The chemical problem at this site was a largely helical surface on which acidic side chains, lysines and amides lay among aromatic and aliphatic groups. A binder had to repay the cost of stripping water from the polar groups while fitting against the nonpolar ones. The target was a Barstar (barnase inhibitor) domain-containing protein from a Gammaproteobacteria bacterium, possibly just one domain of it, and the binder was an antibody Fv. Nothing was tested at the bench, so all structures and effects on binding here are model predictions.

Target sequence: MKLIVSTFLLIGSFSYAQFALADCNYPKMNMDFPNGATATMEEMVAAQTSFKAYNANMDAYLDCLDNELSQVSEELDIYPDIKKLNNQKYDAAVDVLTKAADEWNAAVRAYKAQ

Starting Fv: VH: QVQLQESGPGLVKPSETLSLTCTVSGGSIDSSGQRWGWIRQPPGKGLEWIGSIDADENTNYNPSLKSRVTISVDTSKNQFSLKMNSMTAADTAVYYCARIHVRINVDYVGKPFFYFAYWGQGTLVTVSS VL: QSALTQPPSVSGAPGQRVAISCTGSSADIEAIYGVHWYQQLPRTAPKLLIYGNDERPSGVPDRFSGSQSGTSASLVITGLQPEDEADYFCQSNDGDTEYTVFGTGTKVTVL

Predicted structure:
């Protein structure tokens, strides 16, 4: 698609944006959850800050997936395949977030039990 | 952007059953990470949640309405529906369908957020003889 | 079961700041764990304005802001404009039952 933008500028004035689908950037989890049973308050606060940032990036990823699907014409023969892939990405991201939230909750509960 | 459209009768007689359908476009109802809901608003009044459903047919209903409400999903048509039995004049309202986002609540341990991200335009249902 | 309490109305002149409170009853204080806000323009459907206490969806102007403290949440509109005249509703979930609870609604009047 990006090469089509270059050809478009050489051949005609059609907008590249009409034919480009921006890939949604899947955020990488760059953190480990602390062991709440041994963690300091400072370690828990740092982990919470990192998890809030990750969660916000995943919310943005989910919004990006919604936007991608909403811009695809439902009349296209390939629409069912695009919808299926979009659903798989969405559901996988929600699953990762849910599992991460369970780990965070376990760490917080263990910390409070110290 | 995901769009929702309510359809169904605008007039229902007392004691009869209301049947409404919500058609989803620009999005997918068969995503298990999302929920779909019905909300109503009597004229000049506030919003009342009716219930919700997900693609796996897990439902959650307002306890004050639960005995007469059924929400269902038809993933092949990208639709979900509301049936409400035993309608009375008190049920006269604008009925909305909505997409529910389920998100992680980092600041409150143990519970997710549930909010209504996208709403249909609403359909007025009048209960009158 | 119980609705979240909001003032029935607030008003302000163009350019002013207005705030709308959203409060659980003492019996429901622990049920508020994430407050969302909706704007309902006359004869239209509600529209999501703020979620998760303070997050703005794409396309919502930054003159709308939310906050939560204790058992109360607040929506603030700075630089009030005539098009902000609408009904505003808060919403949360009952944490123990996961039921949805809406606020009683606030009419904002632009003078």
């Amino acid at each position: 698609m990006k090469l089509i933008v270059s050809t478009f500028l050489l051949i005609g004035s059609f907008s590249y944006a009409q034919f480009a689908l921006a890939d949604c950037n899947y955020p990488k989890m760059n953190m480990d959850f602390p062991n709440g049973a041994t963690a300091t308050m400072e370690e828990m606060v740092a982990a919470q800050t990192s998890f809030k940032a990750y969660n916000a990036n995943m919310d943005a990823y989910l919004d990006c997936l919604d936007n991608e699907l909403s811009q695809v014409s439902e009349e296209l023969d390939i629409y069912p395949d695009i919808k299926k892939l979009n659903n798989q990405k969405y559901d996988a991201a929600v699953d990762v977030l849910t599992k991460a939230a369970d780990e965070w909750n376990a760490a917080v509960r263990a910390y409070k039990a110290q | 952007q995901v769009q929702l459209q309510e359809s169904g009768p605008g007039l229902v007689k007392p004691s009869e059953t209301l049947s409404l359908t919500c058609t989803v476009s620009g999005g997918s109802i068969d995503s298990s990470g999302q929920r779909w809901g019905w909300i109503r608003q009597p004229p000049g009044k506030g919003l009342e949640w009716i219930g919700s459903i997900d693609a796996d047919e897990n439902t959650n209903y307002n306890p004050s309405l639960k005995s007469r409400v059924t929400i269902s999903v038809d993933t092949s048509k990208n639709q979900f529906s509301l049936k409400m039995n035993s309608m009375t004049a008190a049920d006269t309202a604008v009925y909305y369908c909505a997409r529910i986002h389920v998100r992680i609540n980092v600041d409150y341990v143990g519970k997710p957020f549930f909010y209504f991200a996208y709403w249909g335009q609403g359909t007025l249902v009048t209960v009158s003889s | 079961q119980s609705a979240l309490t909001q003032p029935p109305s607030v008003s302000g002149a163009p350019g002013q700041r207005v705030a709308i409170s959203c409060t659980g009853s003492s019996a429901d204080i622990e049920a508020i764990y994430g407050v969302h806000w909706y704007q309902q323009l006359p004869r239209t459907a509600p529209k999501l304005l703020i979620y998760g206490n303070d997050e703005r969806p794409s396309g919502v102007p930054d003159r709308f802001s939310g906050s939560q403290s204790g058992t109360s949440a607040s929506l603030v509109i700075t630089g009030l404009q005539p098009e902000d005249e609408a009904d505003y509703f808060c919403q949360s979930n009952d944490g123990d039952t996961e039921y949805t609870v809406f606020g009683t609604g606030t009419k904002v009047t632009v003078l």

Numbering runs sequentially along each chain rather than following an antibody scheme, and binder residues are labelled heavy or light. Each candidate carried one replacement and was compared with the reference, meaning the best design up to that point. The starting Fv, which met the target mainly through CDR-H1 and CDR-H3, was the first reference.

## Candidate 1: heavy R103G

Heavy Arg103, in CDR-H3, formed salt bridges with target Asp59 and Asp63. With glycine in its place, the candidate came out behind in the prediction.

Glycine held no steady contact with the target. Other contacts shifted, including a new hydrogen bond from light Tyr51 to target Asp59, but these apparently could not make up for removing a positive charge from between neighbouring carboxylates.

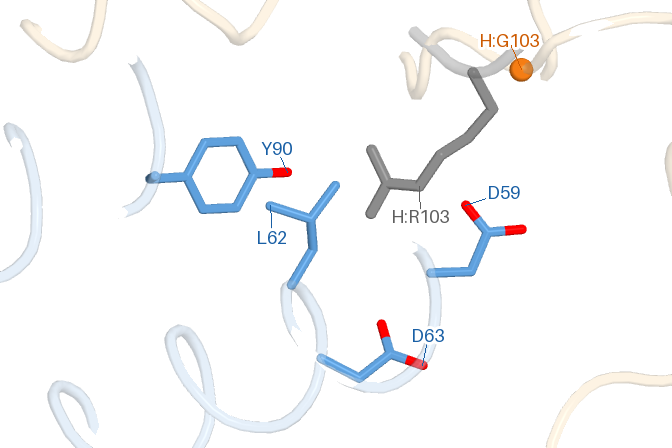
Heavy R103G beside target Asp59, Leu62, Asp63 and Tyr90, with the old side chain in gray, the new residue in orange and target residues in blue. The close-ups each come from a single predicted structure, whose polar contacts are dashed; a bond that most other predictions lack is treated as absent in the text.

## Candidate 2: heavy S28L

In CDR-H1, heavy Ser28 rested against target Lys83 and hydrogen-bonded to Asn87. Leucine here was expected to hurt binding badly.

It lay against the same residues but could not supply the hydrogen bond, and heavy Ser32 lost a hydrogen bond to target Asp91 as well. A bulky hydrocarbon probably left the target's amide without a partner and disturbed the rest of the loop.

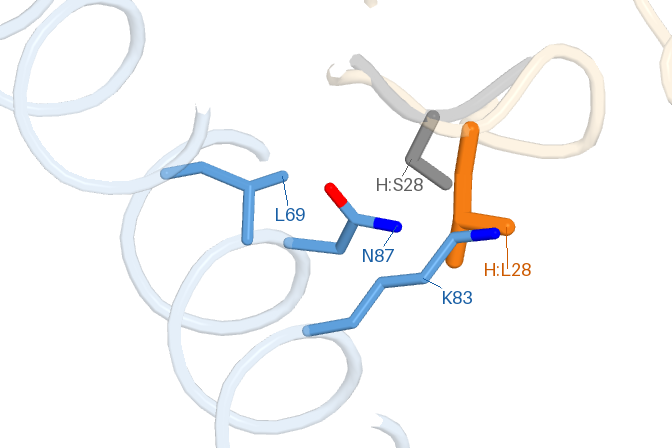
Heavy S28L with target Leu69, Lys83 and Asn87.

## Candidate 3: heavy H101E

Heavy His101, in CDR-H3, only grazed target Asp63, Asp66 and Tyr90. The glutamate version fell far behind in the prediction.

The model could not place this candidate on the target with confidence, so there were no new contacts to interpret. Repulsion from the nearby aspartates was a plausible cause: even a position with little direct contact can feel the surrounding charge.

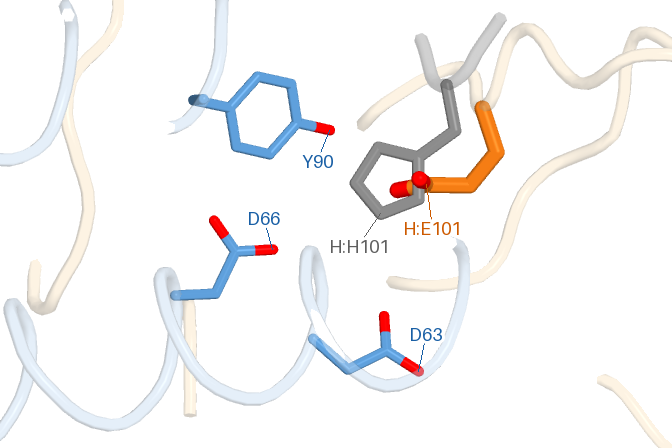
Heavy H101E with target Asp63, Asp66 and Tyr90.

## Candidate 4: heavy S28I

This replacement put isoleucine at heavy Ser28, the neighbour of target Lys83 and hydrogen-bond partner of Asn87. The result was expected to be a weaker binder than the reference.

Isoleucine touched Asn87 without bonding to it, while heavy Ser32 and Gly33 lost their hydrogen bonds to target Asp91. Together with leucine, this suggested that the position suited a small polar residue, although the contacts did not explain why leucine cost more.

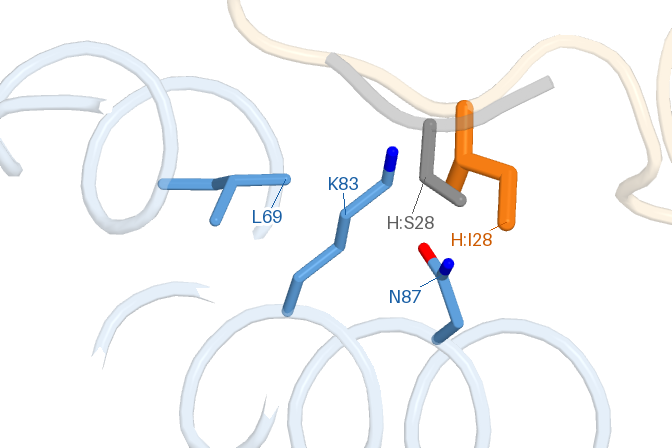
Heavy S28I with target Leu69, Lys83 and Asn87.

## Candidate 5: heavy D107G

Heavy Asp107, in CDR-H3, made a salt bridge with target Lys52. Trimming it to glycine left the prediction about level, and the reference was kept.

Glycine merely brushed target Gln48 and Trp104. The lost bridge was probably worth little, as often happens when an ion pair barely repays the cost of displacing water.

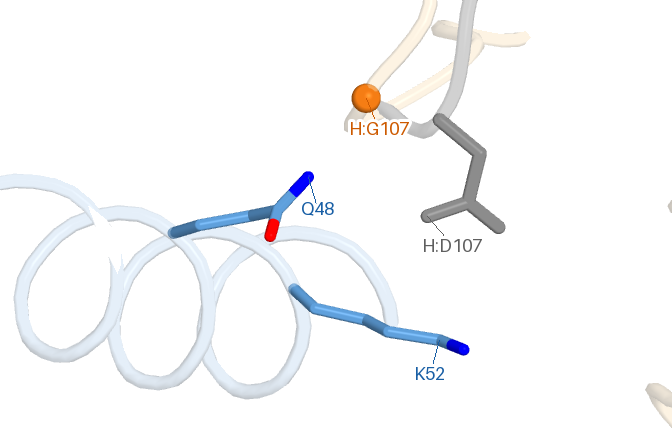
Heavy D107G with target Gln48 and Lys52.

## Candidate 6: heavy G27E

Heavy Gly27, in CDR-H1, had only glancing contact with target Leu69 and Tyr79. Introducing glutamate was expected to hurt a great deal.

No reliable bound arrangement emerged. The loop may have needed glycine's small size or backbone freedom, or the added negative charge may have been unwelcome.

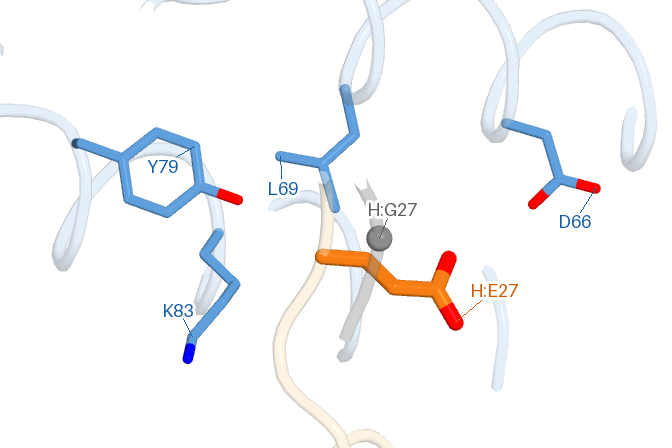
Heavy G27E laid onto the earlier design's pose, with target Asp66, Leu69, Tyr79 and Lys83.

## Candidate 7: heavy G110A

Heavy Gly110, in CDR-H3, hardly reached target Asn105. With a methyl group added, the candidate came out ahead in the prediction and became the reference.

The alanine nestled against target Ala101, and its backbone hydrogen-bonded to Asn105. Heavy Asp107 traded its salt bridge with target Lys52 for a backbone hydrogen bond to Gln48, heavy Val109 let go of target Asn105 and Val108, and heavy Ser31 settled against target Asn87. The methyl likely filled a small nonpolar gap and may also have steadied the loop. All later candidates carried G110A.

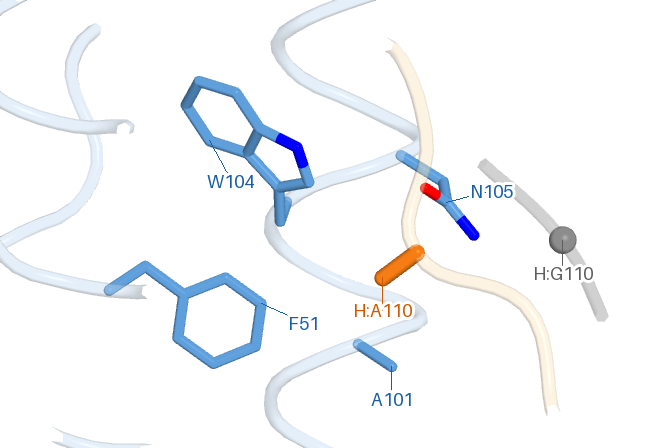
Heavy G110A with target Phe51, Ala101, Trp104 and Asn105, the old binder laid onto the new pose.

## Candidate 8: heavy G27D

In the new reference, heavy Gly27 skimmed target Leu69, Glu74 and Tyr79. Aspartate at this position gave what was expected to be a much weaker binder.

The aspartate lay against target Asn87 instead. Heavy Ser28 and Ser31 lost their hydrogen bond and packing, respectively, with Asn87, and heavy Gly33 lost its backbone bond to target Asp91, suggesting that CDR-H1 had been displaced. Since both replacements tried here were acidic, the effect of charge could not be separated from that of losing glycine.

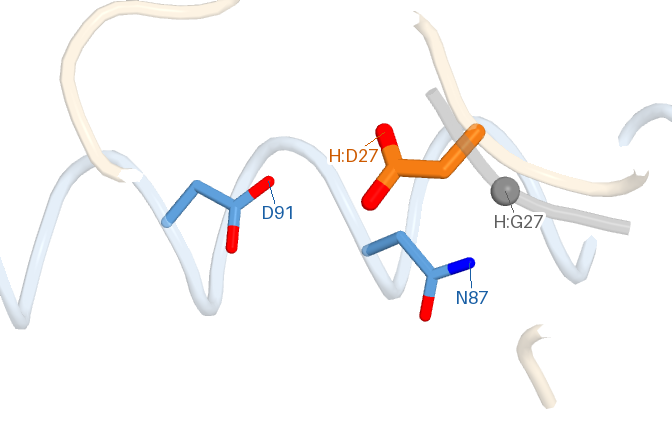
Heavy G27D with target Asn87 and Asp91, the old binder laid onto the new pose.

## Candidate 9: heavy S32T

Heavy Ser32, in CDR-H1, hydrogen-bonded to target Asp91 through its backbone and its side chain. Threonine was expected neither to help nor to hurt, and was not carried forward.

It preserved the same bonding, presumably because it retained a hydroxyl and its extra methyl had room.

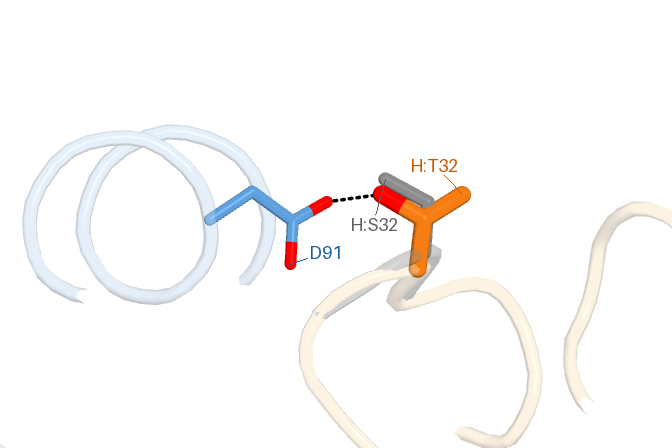
Heavy S32T with target Asp91.

## Candidate 10: heavy S32K

Lysine was next to replace heavy Ser32 and its hydroxyl bond to target Asp91. This candidate ran roughly even with the reference in the prediction, so serine stayed.

The backbone hydrogen bond survived, but the side-chain bond went and no salt bridge appeared. Either the hydroxyl was dispensable while the backbone held, or a loose attraction to the acidic surface offset its loss.

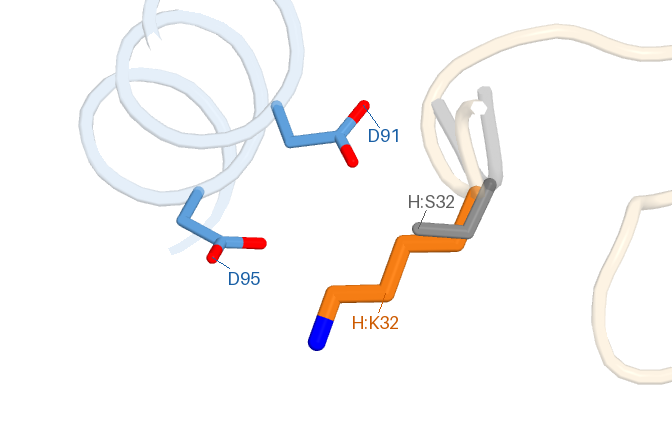
Heavy S32K with target Asp91 and Asp95.

## Candidate 11: heavy G33P

Heavy Gly33, also in CDR-H1, made a backbone hydrogen bond to target Asp91. The prediction put the proline candidate behind the reference.

Proline leaned on target Val94, but it has no backbone NH to offer a carboxylate. Hydrogen bonds from heavy Ser31 to target Asp91 and from heavy Arg99 to target Tyr90 also disappeared. These losses seemed to outweigh the new packing and a restored salt bridge between heavy Asp107 and target Lys52.

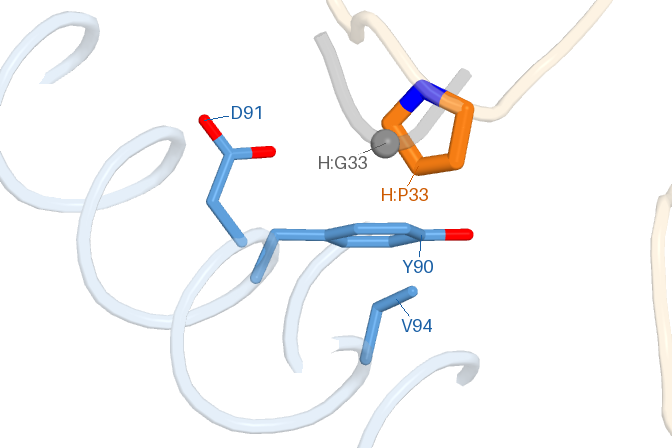
Heavy G33P with target Tyr90, Asp91 and Val94.

## Candidate 12: heavy S32A

Alanine removed the hydroxyl from heavy Ser32, whose side chain and backbone had bonded to target Asp91. This replacement was expected to hurt binding.

Alanine scarcely touched Asp91, and even the backbone bond was gone. Heavy Val106 gained a backbone bond to target Gln48 and heavy Asp107 regained its bridge to target Lys52, without rescuing the candidate. Threonine and lysine had both kept the backbone bond to Asp91, so that was probably the contact that mattered, perhaps supported by a polar side chain.

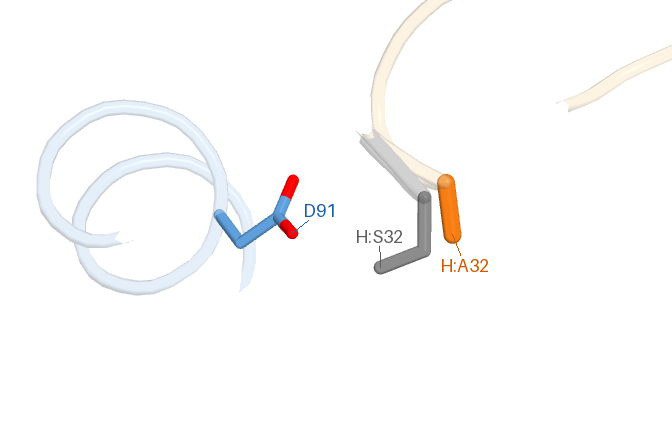
Heavy S32A with target Asp91.

## Candidate 13: heavy D30T

Heavy Asp30, in CDR-H1, reached target Asn87 through a backbone hydrogen bond. With threonine there, the candidate came out far behind in the prediction.

Threonine made no lasting target contact, heavy Ser31 came away from target Asn87, and heavy Arg99 lost its bond to target Tyr90. Because the original contact used the backbone, the aspartate side chain may have served to shape the loop, a job the β-branched threonine could have done poorly.

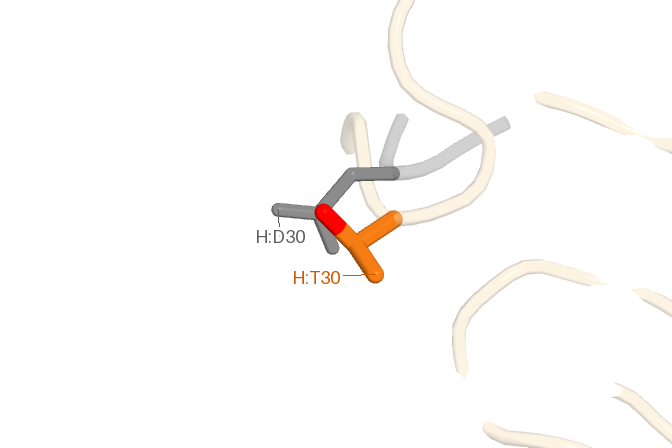
Heavy D30T with the old binder laid onto the new pose and no target residue close enough to be drawn.

## Candidate 14: heavy-chain loops unchanged, light Y51M

Light Tyr51, a framework residue, had no steady contact with the target in the reference. Methionine made essentially no difference to predicted binding and was not adopted.

It did not engage the target either, so the position probably lay outside the working interface.

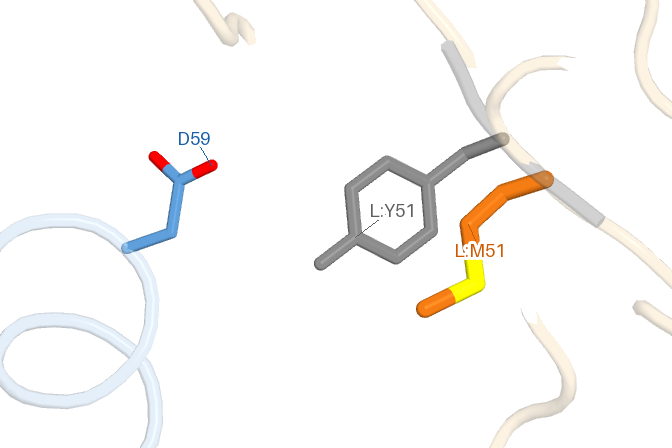
Light Y51M with target Asp59.

## Candidate 15: heavy Q34R

Heavy Gln34, in CDR-H1, lay against target Tyr90. The arginine candidate was expected to be a much stronger binder and became the reference.

Arginine kept the Tyr90 packing while adding a salt bridge to target Asp66 and hydrogen bonds to Asn86 and Asn87. Its length and its flat, positively charged guanidinium group likely let it reach polar partners that glutamine had left unused.

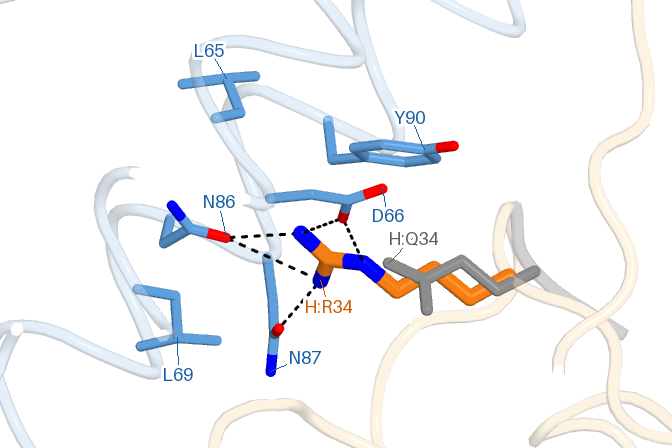
Heavy Q34R with target Leu65, Asp66, Leu69, Asn86, Asn87 and Tyr90.

## The resulting design

The best design overall was candidate 15, carrying heavy G110A and Q34R. It came out far ahead of the starting Fv in the prediction, with a confidently modelled interface.

Final Fv: VH: QVQLQESGPGLVKPSETLSLTCTVSGGSIDSSGRRWGWIRQPPGKGLEWIGSIDADENTNYNPSLKSRVTISVDTSKNQFSLKMNSMTAADTAVYYCARIHVRINVDYVAKPFFYFAYWGQGTLVTVSS VL: QSALTQPPSVSGAPGQRVAISCTGSSADIEAIYGVHWYQQLPRTAPKLLIYGNDERPSGVPDRFSGSQSGTSASLVITGLQPEDEADYFCQSNDGDTEYTVFGTGTKVTVL

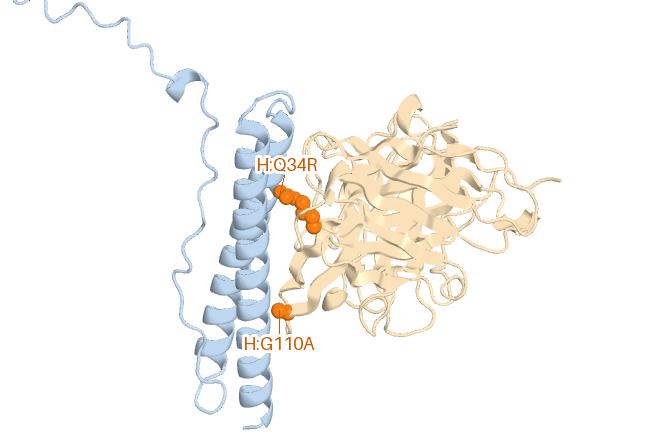
The whole final complex, with the target in pale blue, the binder in pale orange and the side chains that differ from the start as orange spheres.

## What the target wanted

The predictions favored a heavy-chain interface with long cationic side chains facing the target's acidic stripe: heavy Arg103 at target Asp59 and Asp63, and heavy Arg34 at target Asp66. Heavy Arg99 also paired with Asp66, though it was never varied. In CDR-H3, they favored a small nonpolar residue at heavy 110 against target Ala101. Heavy Val106, likewise unvaried, packed against target Phe51, Lys52 and Asn55, whereas the salt bridge to Lys52 appeared optional.

Along CDR-H1, the predictions favored preserving the hydrogen bonds to target Asn87 and Asp91, with heavy Gly27, Ser28, Asp30 and Gly33 retained and serine, threonine or lysine at heavy 32. The replacements to avoid, by the same predictions, were acids at heavy 27 or 101, bulky hydrocarbons at heavy 28, threonine at heavy 30, alanine at heavy 32, proline at heavy 33 and glycine in place of heavy Arg103.